Tuning a minibinder against a Chitinophaga Knr4/Smi1-like protein

This site on a Knr4/Smi1-like domain-containing protein from Chitinophaga mixes acidic side chains with aromatic and small nonpolar ones, spread over helices, strands and loops. A binder has to cover the greasy parts without stranding charges or hydrogen-bonding groups. All structures and binding changes here were computed from modelled interfaces, and none was measured.

Target sequence: MRLKYLLFLEPYMDVLGKYEKLEGISEEEIEDLERAFNVTLPDAYKEYLLFFGKESGQLLTAYYTEIKYLPETRSEAIAALNFDDEKPGPKADINENYFLFGQWQGYVFYFFDCTEKHEDPPVYILRDSGEIILYKPSFSSFIKEDGLNPVIEASK

Starting binder: MSLENLQKIKKVAEEFKQFRKSVFKYLKEKGVDLSKKPGKDSLAGKGFLELKEARKKMEKKIEEIKKQ

Computed backbone of the complex, before any changes:
């Protein structure tokens, strides 16, 4: 079993798993997630899930991307949109095709648009203000730049 | 910065996450509708201010660790 979109991770698997293990989920579990969230997940993200979805070790430190966090991430985003004290009234719902896969501390949320099938889609940020920002041109670039590079720098 | 310092950052982030969860749990137990913007003097508004202050402390701790 070899990485394709995330092949750049292979030389670093030992350091990524040094303090906490690396563990993925099965293809059947991925299909269960797609049914639960009513989306078709991107190929590069399925690759992340297959190798790191259950336990991601040092990868994406403090981004809460492991599957155990997925059920609460959307509800936390809705709460964050409504807790912004600089804006009145309740916030709009979040598009049902947006799949929120990670966050920073309850006020920055990472997602991709699952309206159509993608191999390696852009990553967007949803801020607690409601602002949507194109953050990285692809999921693989997000993994490399936010997930891996801090670990590489810290290991040298 | 070291791999050990990344683990310290994770610990600080986890402590803040647990604090956020405890505040939201408490507000839900008190019947607060978290899908609506709270009034500034309400129980929910006070909880939001506590979260903002704790967030500032967490970010400061993480920045200090990054400088080590």
């Amino acid at each position: 079993m070899r990485l394709k979109y995330l092949l750049f991770l292979e030389p670093y698997m030992d350091v990524l798993g040094k303090y906490e293990k690396l563990e993925g989920i099965s293809e059947e579990e991925i299909e269960d997630l797609e049914r639960a969230f009513n989306v078709t997940l991107p190929d590069a993200y399925k690759e992340y899930l297959l190798f790191f979805g259950k336990e991601s070790g040092q990868l994406l430190t403090a981004y809460y991307t492991e599957i155990k966090y997925l059920p609460e991430t959307r509800s936390e985003a809705i709460a964050a949109l409504n807790f912004d004290d600089e804006k009145p009234g309740p916030k709009a719902d979040i598009n049902e095709n947006y799949f929120l896969f990670g966050q920073w501390q309850g006020y920055v949320f990472y997602f991709f648009d699952c309206t159509e099938k993608h191999e390696d889609p852009p990553v967007y940020i949803l801020r607690d203000s409601g602002e949507i920002i194109l953050y990285k041109p692809s999921f693989s670039s997000f993994i490399k730049e936010d997930g891996l590079n801090p670990v590489i720098e810290a290991s040298k | 910065m070291s791999l050990e310092n990344l683990q310290k950052i994770k610990k600080v982030a986890e402590e803040f996450k647990q604090f956020r969860k405890s505040v939201f749990k408490y507000l839900k137990e008190k019947g607060v509708d978290l899908s609506k913007k709270p009034g500034k003097d309400s129980l929910a508004g006070k909880g939001f201010l506590e979260l903002k202050e704790a967030r500032k402390k967490m970010e400061k701790k993480i920045e200090e660790i990054k400088k080590q």

The 68-residue binder had two helices joined by a loop. Helix 1 ran from the target's A154 past its E20 and Y64 to its E76, the loop lay by target N82 and F83, and helix 2 reached target W104 and Y107. Each variant was built on the running best and compared with it, and every mutation was in the binder.

The first variant, S22->E in helix 1, was predicted to leave binding about the same. Neither side chain made lasting contact with the target, so the new charge had no partner. Serine stayed.

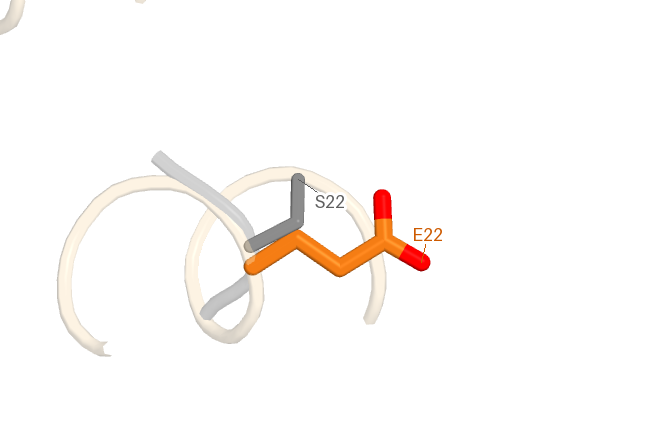
S22->E has no target residue near enough to draw; close-ups show the old side chain in gray, the new in orange and target residues in blue. Each close-up shows one of several predicted models, with close polar atoms joined by dashes; some don't hold up in repeat predictions, and the text doesn't count them.

P38->T, in the loop, was predicted to strengthen binding. Proline had rested against target F83, whereas threonine formed a backbone-to-backbone hydrogen bond with target N82. Proline lacks an amide hydrogen and restricts the chain, so replacing it plausibly helped the backbones pair, although contacts also shifted along both helices. This became the running best.

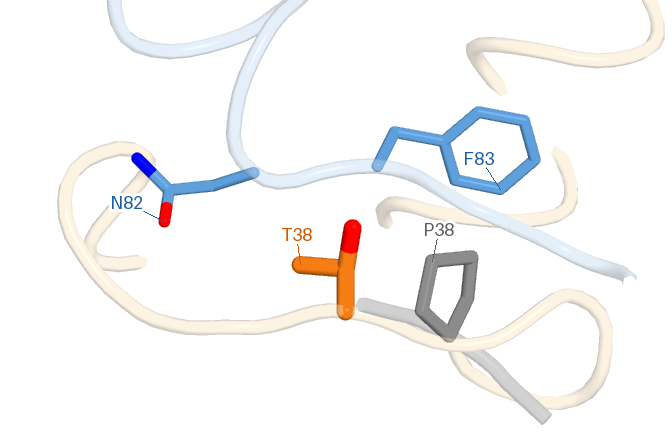
P38->T with target N82 and F83.

With F16->L in helix 1, predicted binding hardly moved. Leucine lay against target Q105 as phenylalanine had, suggesting that this contact did not need a ring. F16 was kept.

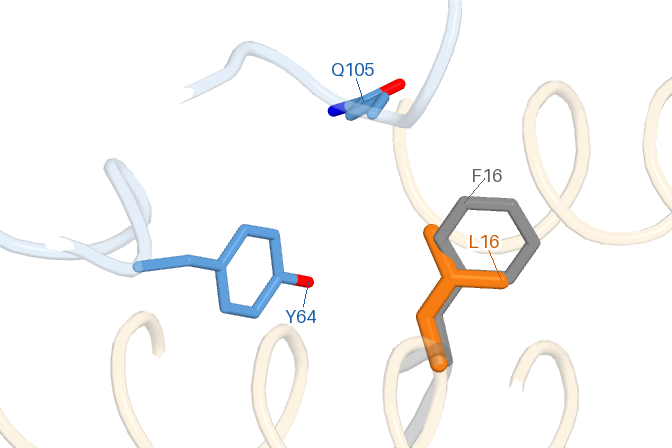
F16->L with target Y64 and Q105.

G45->D in helix 2 also made no real difference to predicted binding. Glycine had only grazed target F83, and aspartate put a negative charge near target D85. Any repulsion was apparently mild or offset by rearrangements along helix 1. The mutation was dropped.

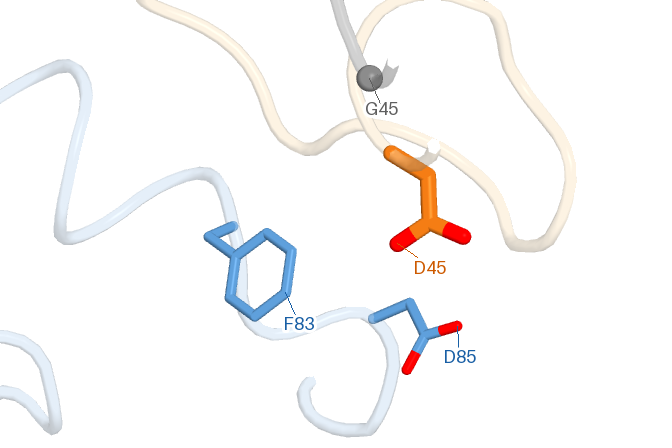
G45->D with target F83 and D85.

Together, F24->Q in helix 1 and L34->Y in the loop were predicted to weaken binding. The phenylalanine had leaned on target E76, which glutamine scarcely reached, while tyrosine kept leucine's contact with target A79. Binder K17 also lost its salt bridge to target E76. Poorer packing there could explain the result, but neither mutation was tested alone, and both were discarded.

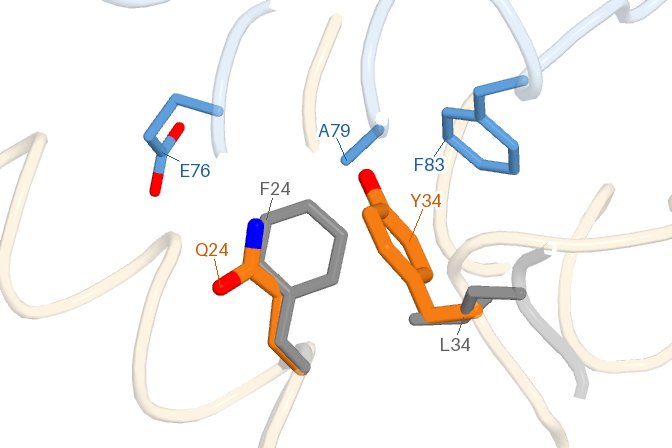
F24->Q and L34->Y with target E76, A79 and F83, the old binder overlaid on the new pose.

T38->F was predicted to strengthen binding greatly. Threonine had offered only its backbone bond to target N82. Phenylalanine kept that, added backbone pairing with target D84, and settled against target A79, N82 and F83. Nearby, binder L34 gained a backbone hydrogen bond to N82 and binder K40 met F83. The ring probably buried nonpolar surface while steadying the loop. This became the running best.

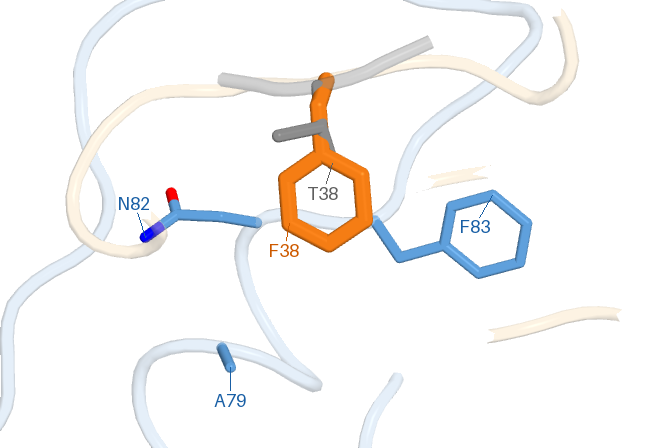
T38->F with target A79, N82 and F83.

A large loss of predicted binding followed F38->Y. Tyrosine merely brushed target N82, giving up both the ring's snug fit and the backbone pairing. The only chemical difference is a hydroxyl, so the spot may have lacked room or a hydrogen-bond partner for it. F38 stayed.

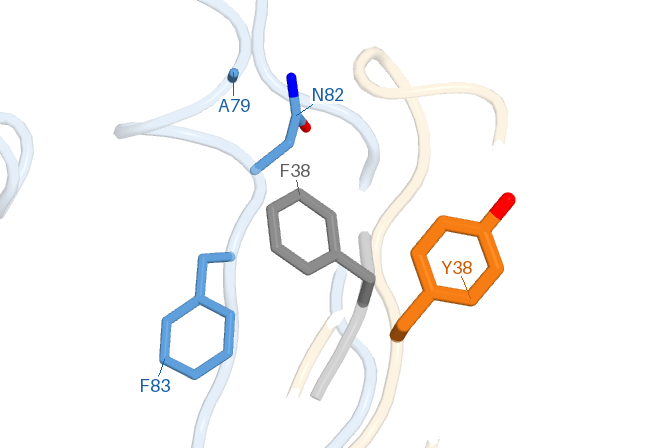
F38->Y with target A79, N82 and F83.

L6->F, early in helix 1, was predicted to weaken binding. Phenylalanine kept leucine's contacts with target V151 and A154 and also reached target P150, but binder Q7 and K11 lost their polar links to target E20. The extra bulk may have nudged the helix, so leucine was retained.

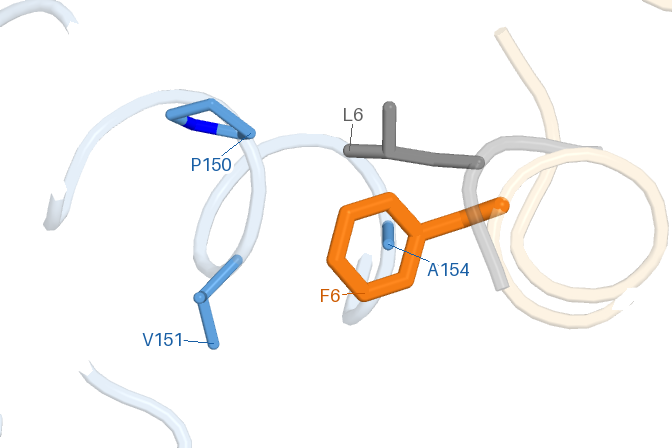
L6->F with target P150, V151 and A154, the old binder overlaid on the new pose.

Next door, Q7->E left predicted binding essentially unchanged. Glutamate still lay against target Y19 and hydrogen-bonded to target Q58, but glutamine's bond to target E20 gave way to a close approach of like charges. That apparently cost little, perhaps because water screened it. Q7 remained.

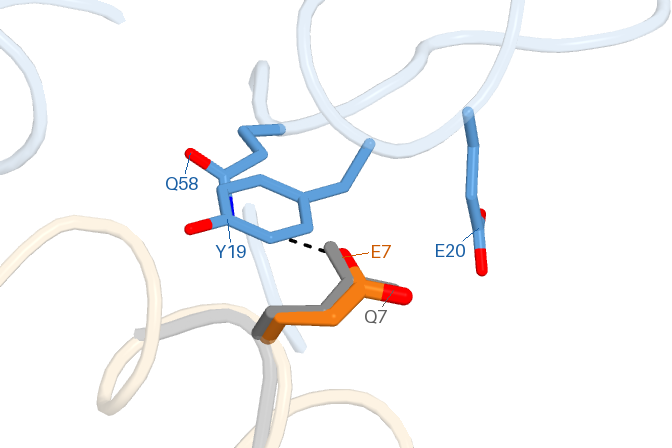
Q7->E with target Y19, E20 and Q58.

E4->R in helix 1 had no clear effect on predicted binding. Arginine lay against target Y19, which glutamate had hardly reached, but binder Q7 lost its packing there and its bond to target Q58. The gains and losses may have cancelled, and E4 was kept.

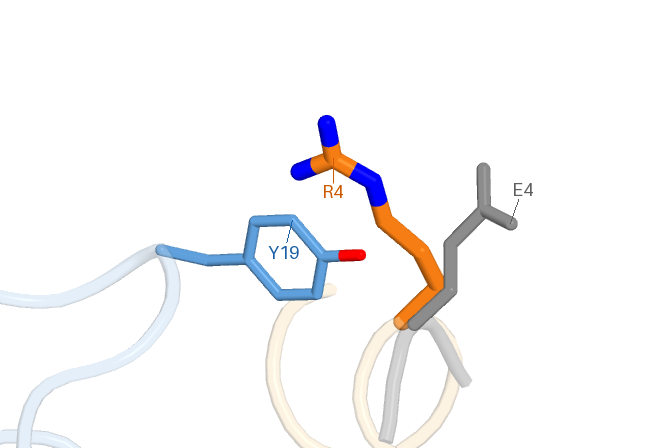
E4->R with target Y19.

For F16->W, the prediction was again little change in binding. Tryptophan met target Q105 just as phenylalanine and leucine had, so size seemed to matter little among these hydrophobic residues. The running best stood.

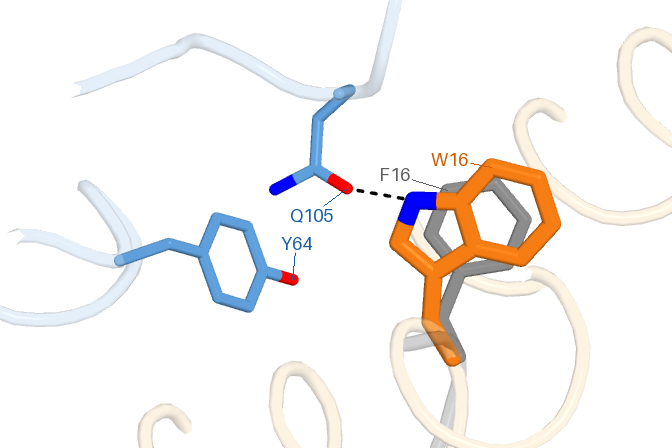
F16->W with target Y64 and Q105.

R55->I in helix 2 was predicted to weaken binding. Arginine had stretched across target Q105 and Y107, while isoleucine touched only Y107. A short, branched side chain probably could not cover this partly polar surface, though contacts along helix 1 changed too. R55 stayed.

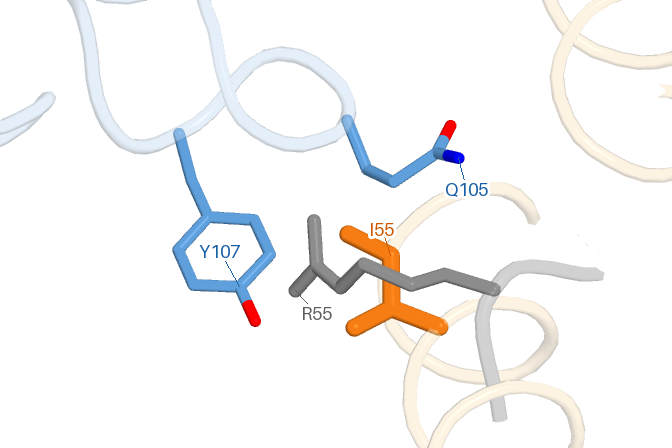
R55->I with target Q105 and Y107.

Back in the loop, F38->L was predicted to weaken binding sharply. Leucine preserved the backbone pairing and the contacts with target A79 and F83, but no longer lay against target N82. Binder L34 lost its hold on A79 and N82, and binder K40 left F83. Hydrophobicity alone seemed insufficient, with the flat ring perhaps also positioning its neighbours. The variant was set aside.

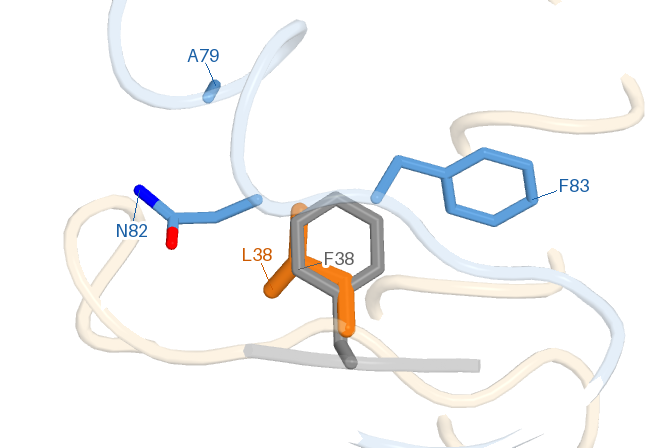
F38->L with target A79, N82 and F83.

F38->R likewise brought a steep fall in predicted binding. Arginine hydrogen-bonded to the backbone of target N82 and touched N82 and F83, but lost target A79 and the pairing with target D84. A flexible, charged side chain was presumably a poor match for the nonpolar patch. Phenylalanine was retained.

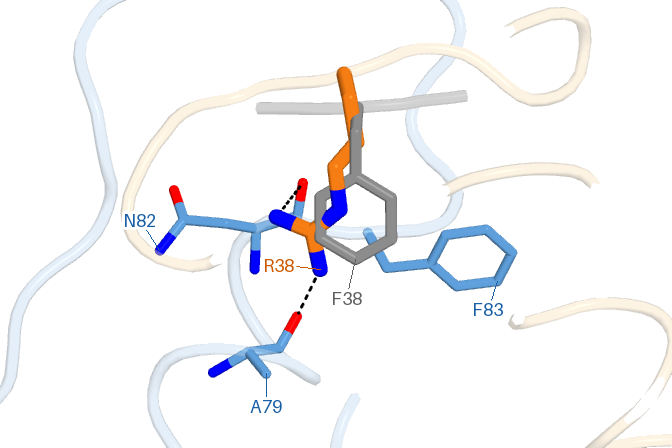
F38->R with target A79, N82 and F83.

The adjacent loop mutation K37->Q was predicted to be roughly neutral for binding. Lysine had only skimmed the target's loop, whereas glutamine hydrogen-bonded to target D84 and the backbone of target G89, and touched target P88. Such bonds may only have replaced bonds to water. K37 was kept.

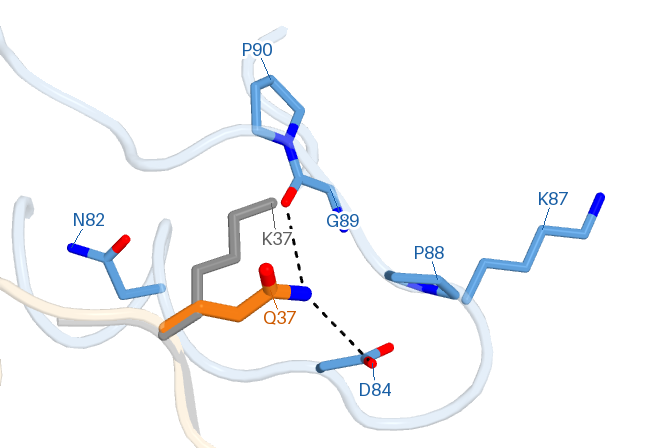
K37->Q with target N82, D84, K87, P88, G89 and P90.

Combining K17->R in helix 1 with L51->I in helix 2 was predicted to strengthen binding. Like lysine, arginine lay against target Y64 and Y69 and formed a salt bridge with target E72. It added packing against E72 but lost the bridge to target E76, while binder E14 gained hydrogen bonds to Y64. Position 51 made no persistent target contact before or after. Arginine's flat, charged head may suit this aromatic and acidic patch, but isoleucine could have acted through the binder's own packing, so neither can take the credit alone. Both entered the running best.

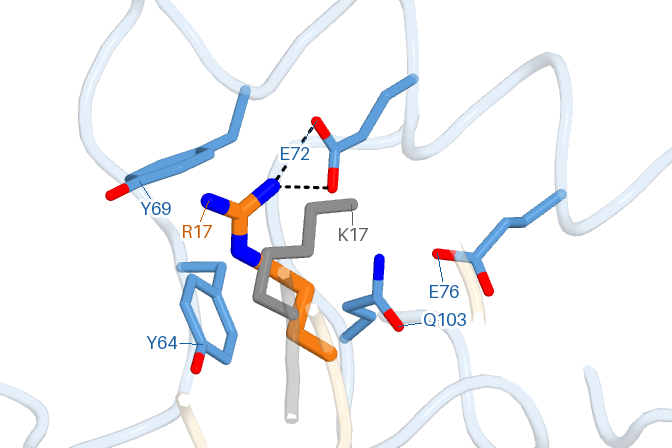
K17->R with target Y64, Y69, E72, E76 and Q103.

R20->L in helix 1, paired with K40->Y in the loop, left predicted binding about where it was. Leucine gave up arginine's salt bridge to target E76 and hydrogen bonds to target Q103 and Q105. Tyrosine kept lysine's contacts with target F83 and D85 but lost its salt bridge to target E86. The contacts do not explain why this cost so little, and the mutations could have offset each other. Neither was adopted.

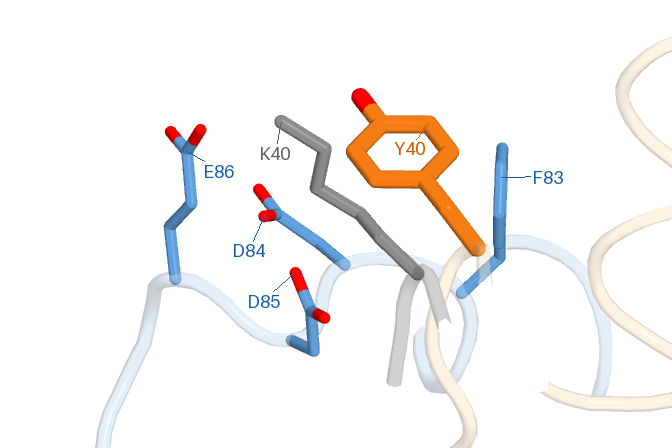
K40->Y with target F83, D84, D85 and E86.

The best design overall therefore differed from the start by K17->R, P38->F and L51->I. It had a confidently modelled interface and was predicted to bind far more strongly than the starting binder.

Final binder: MSLENLQKIKKVAEEFRQFRKSVFKYLKEKGVDLSKKFGKDSLAGKGFLEIKEARKKMEKKIEEIKKQ

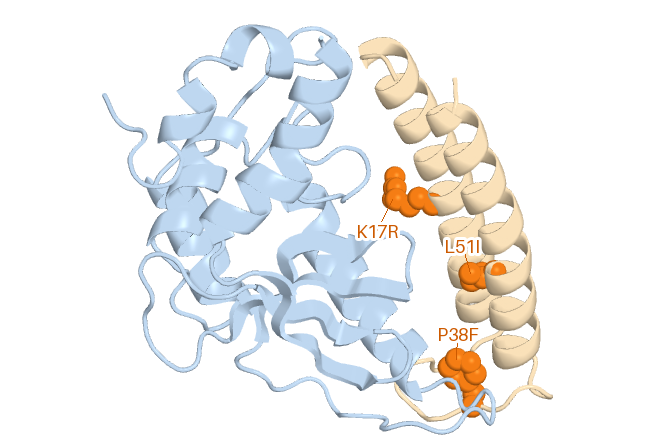
The final complex, with the target in pale blue, the binder in pale orange and side chains that differ from the start as orange spheres.

For this target, the predictions favored above all a phenylalanine at binder position 38, fitted against target A79, N82 and F83, with its backbone paired to target N82 and D84. They also favored leucine at binder 6 against target V151 and A154, and a long arginine at binder 55 beside target Q105 and Y107. Arginine at binder 17, among target Y64, Y69 and E72, was favored in combination with isoleucine at 51. Binder L3, K10, F48, E59 and I62 also lined the final interface but were never varied. Binder positions 4, 7, 16, 22, 37 and 45 tolerated the substitutions tried, as did 20 and 40 together, and extra contacts did not guarantee a predicted gain. The predictions argued against tyrosine, leucine or arginine at 38, phenylalanine at 6, isoleucine at 55, and glutamine at 24 combined with tyrosine at 34.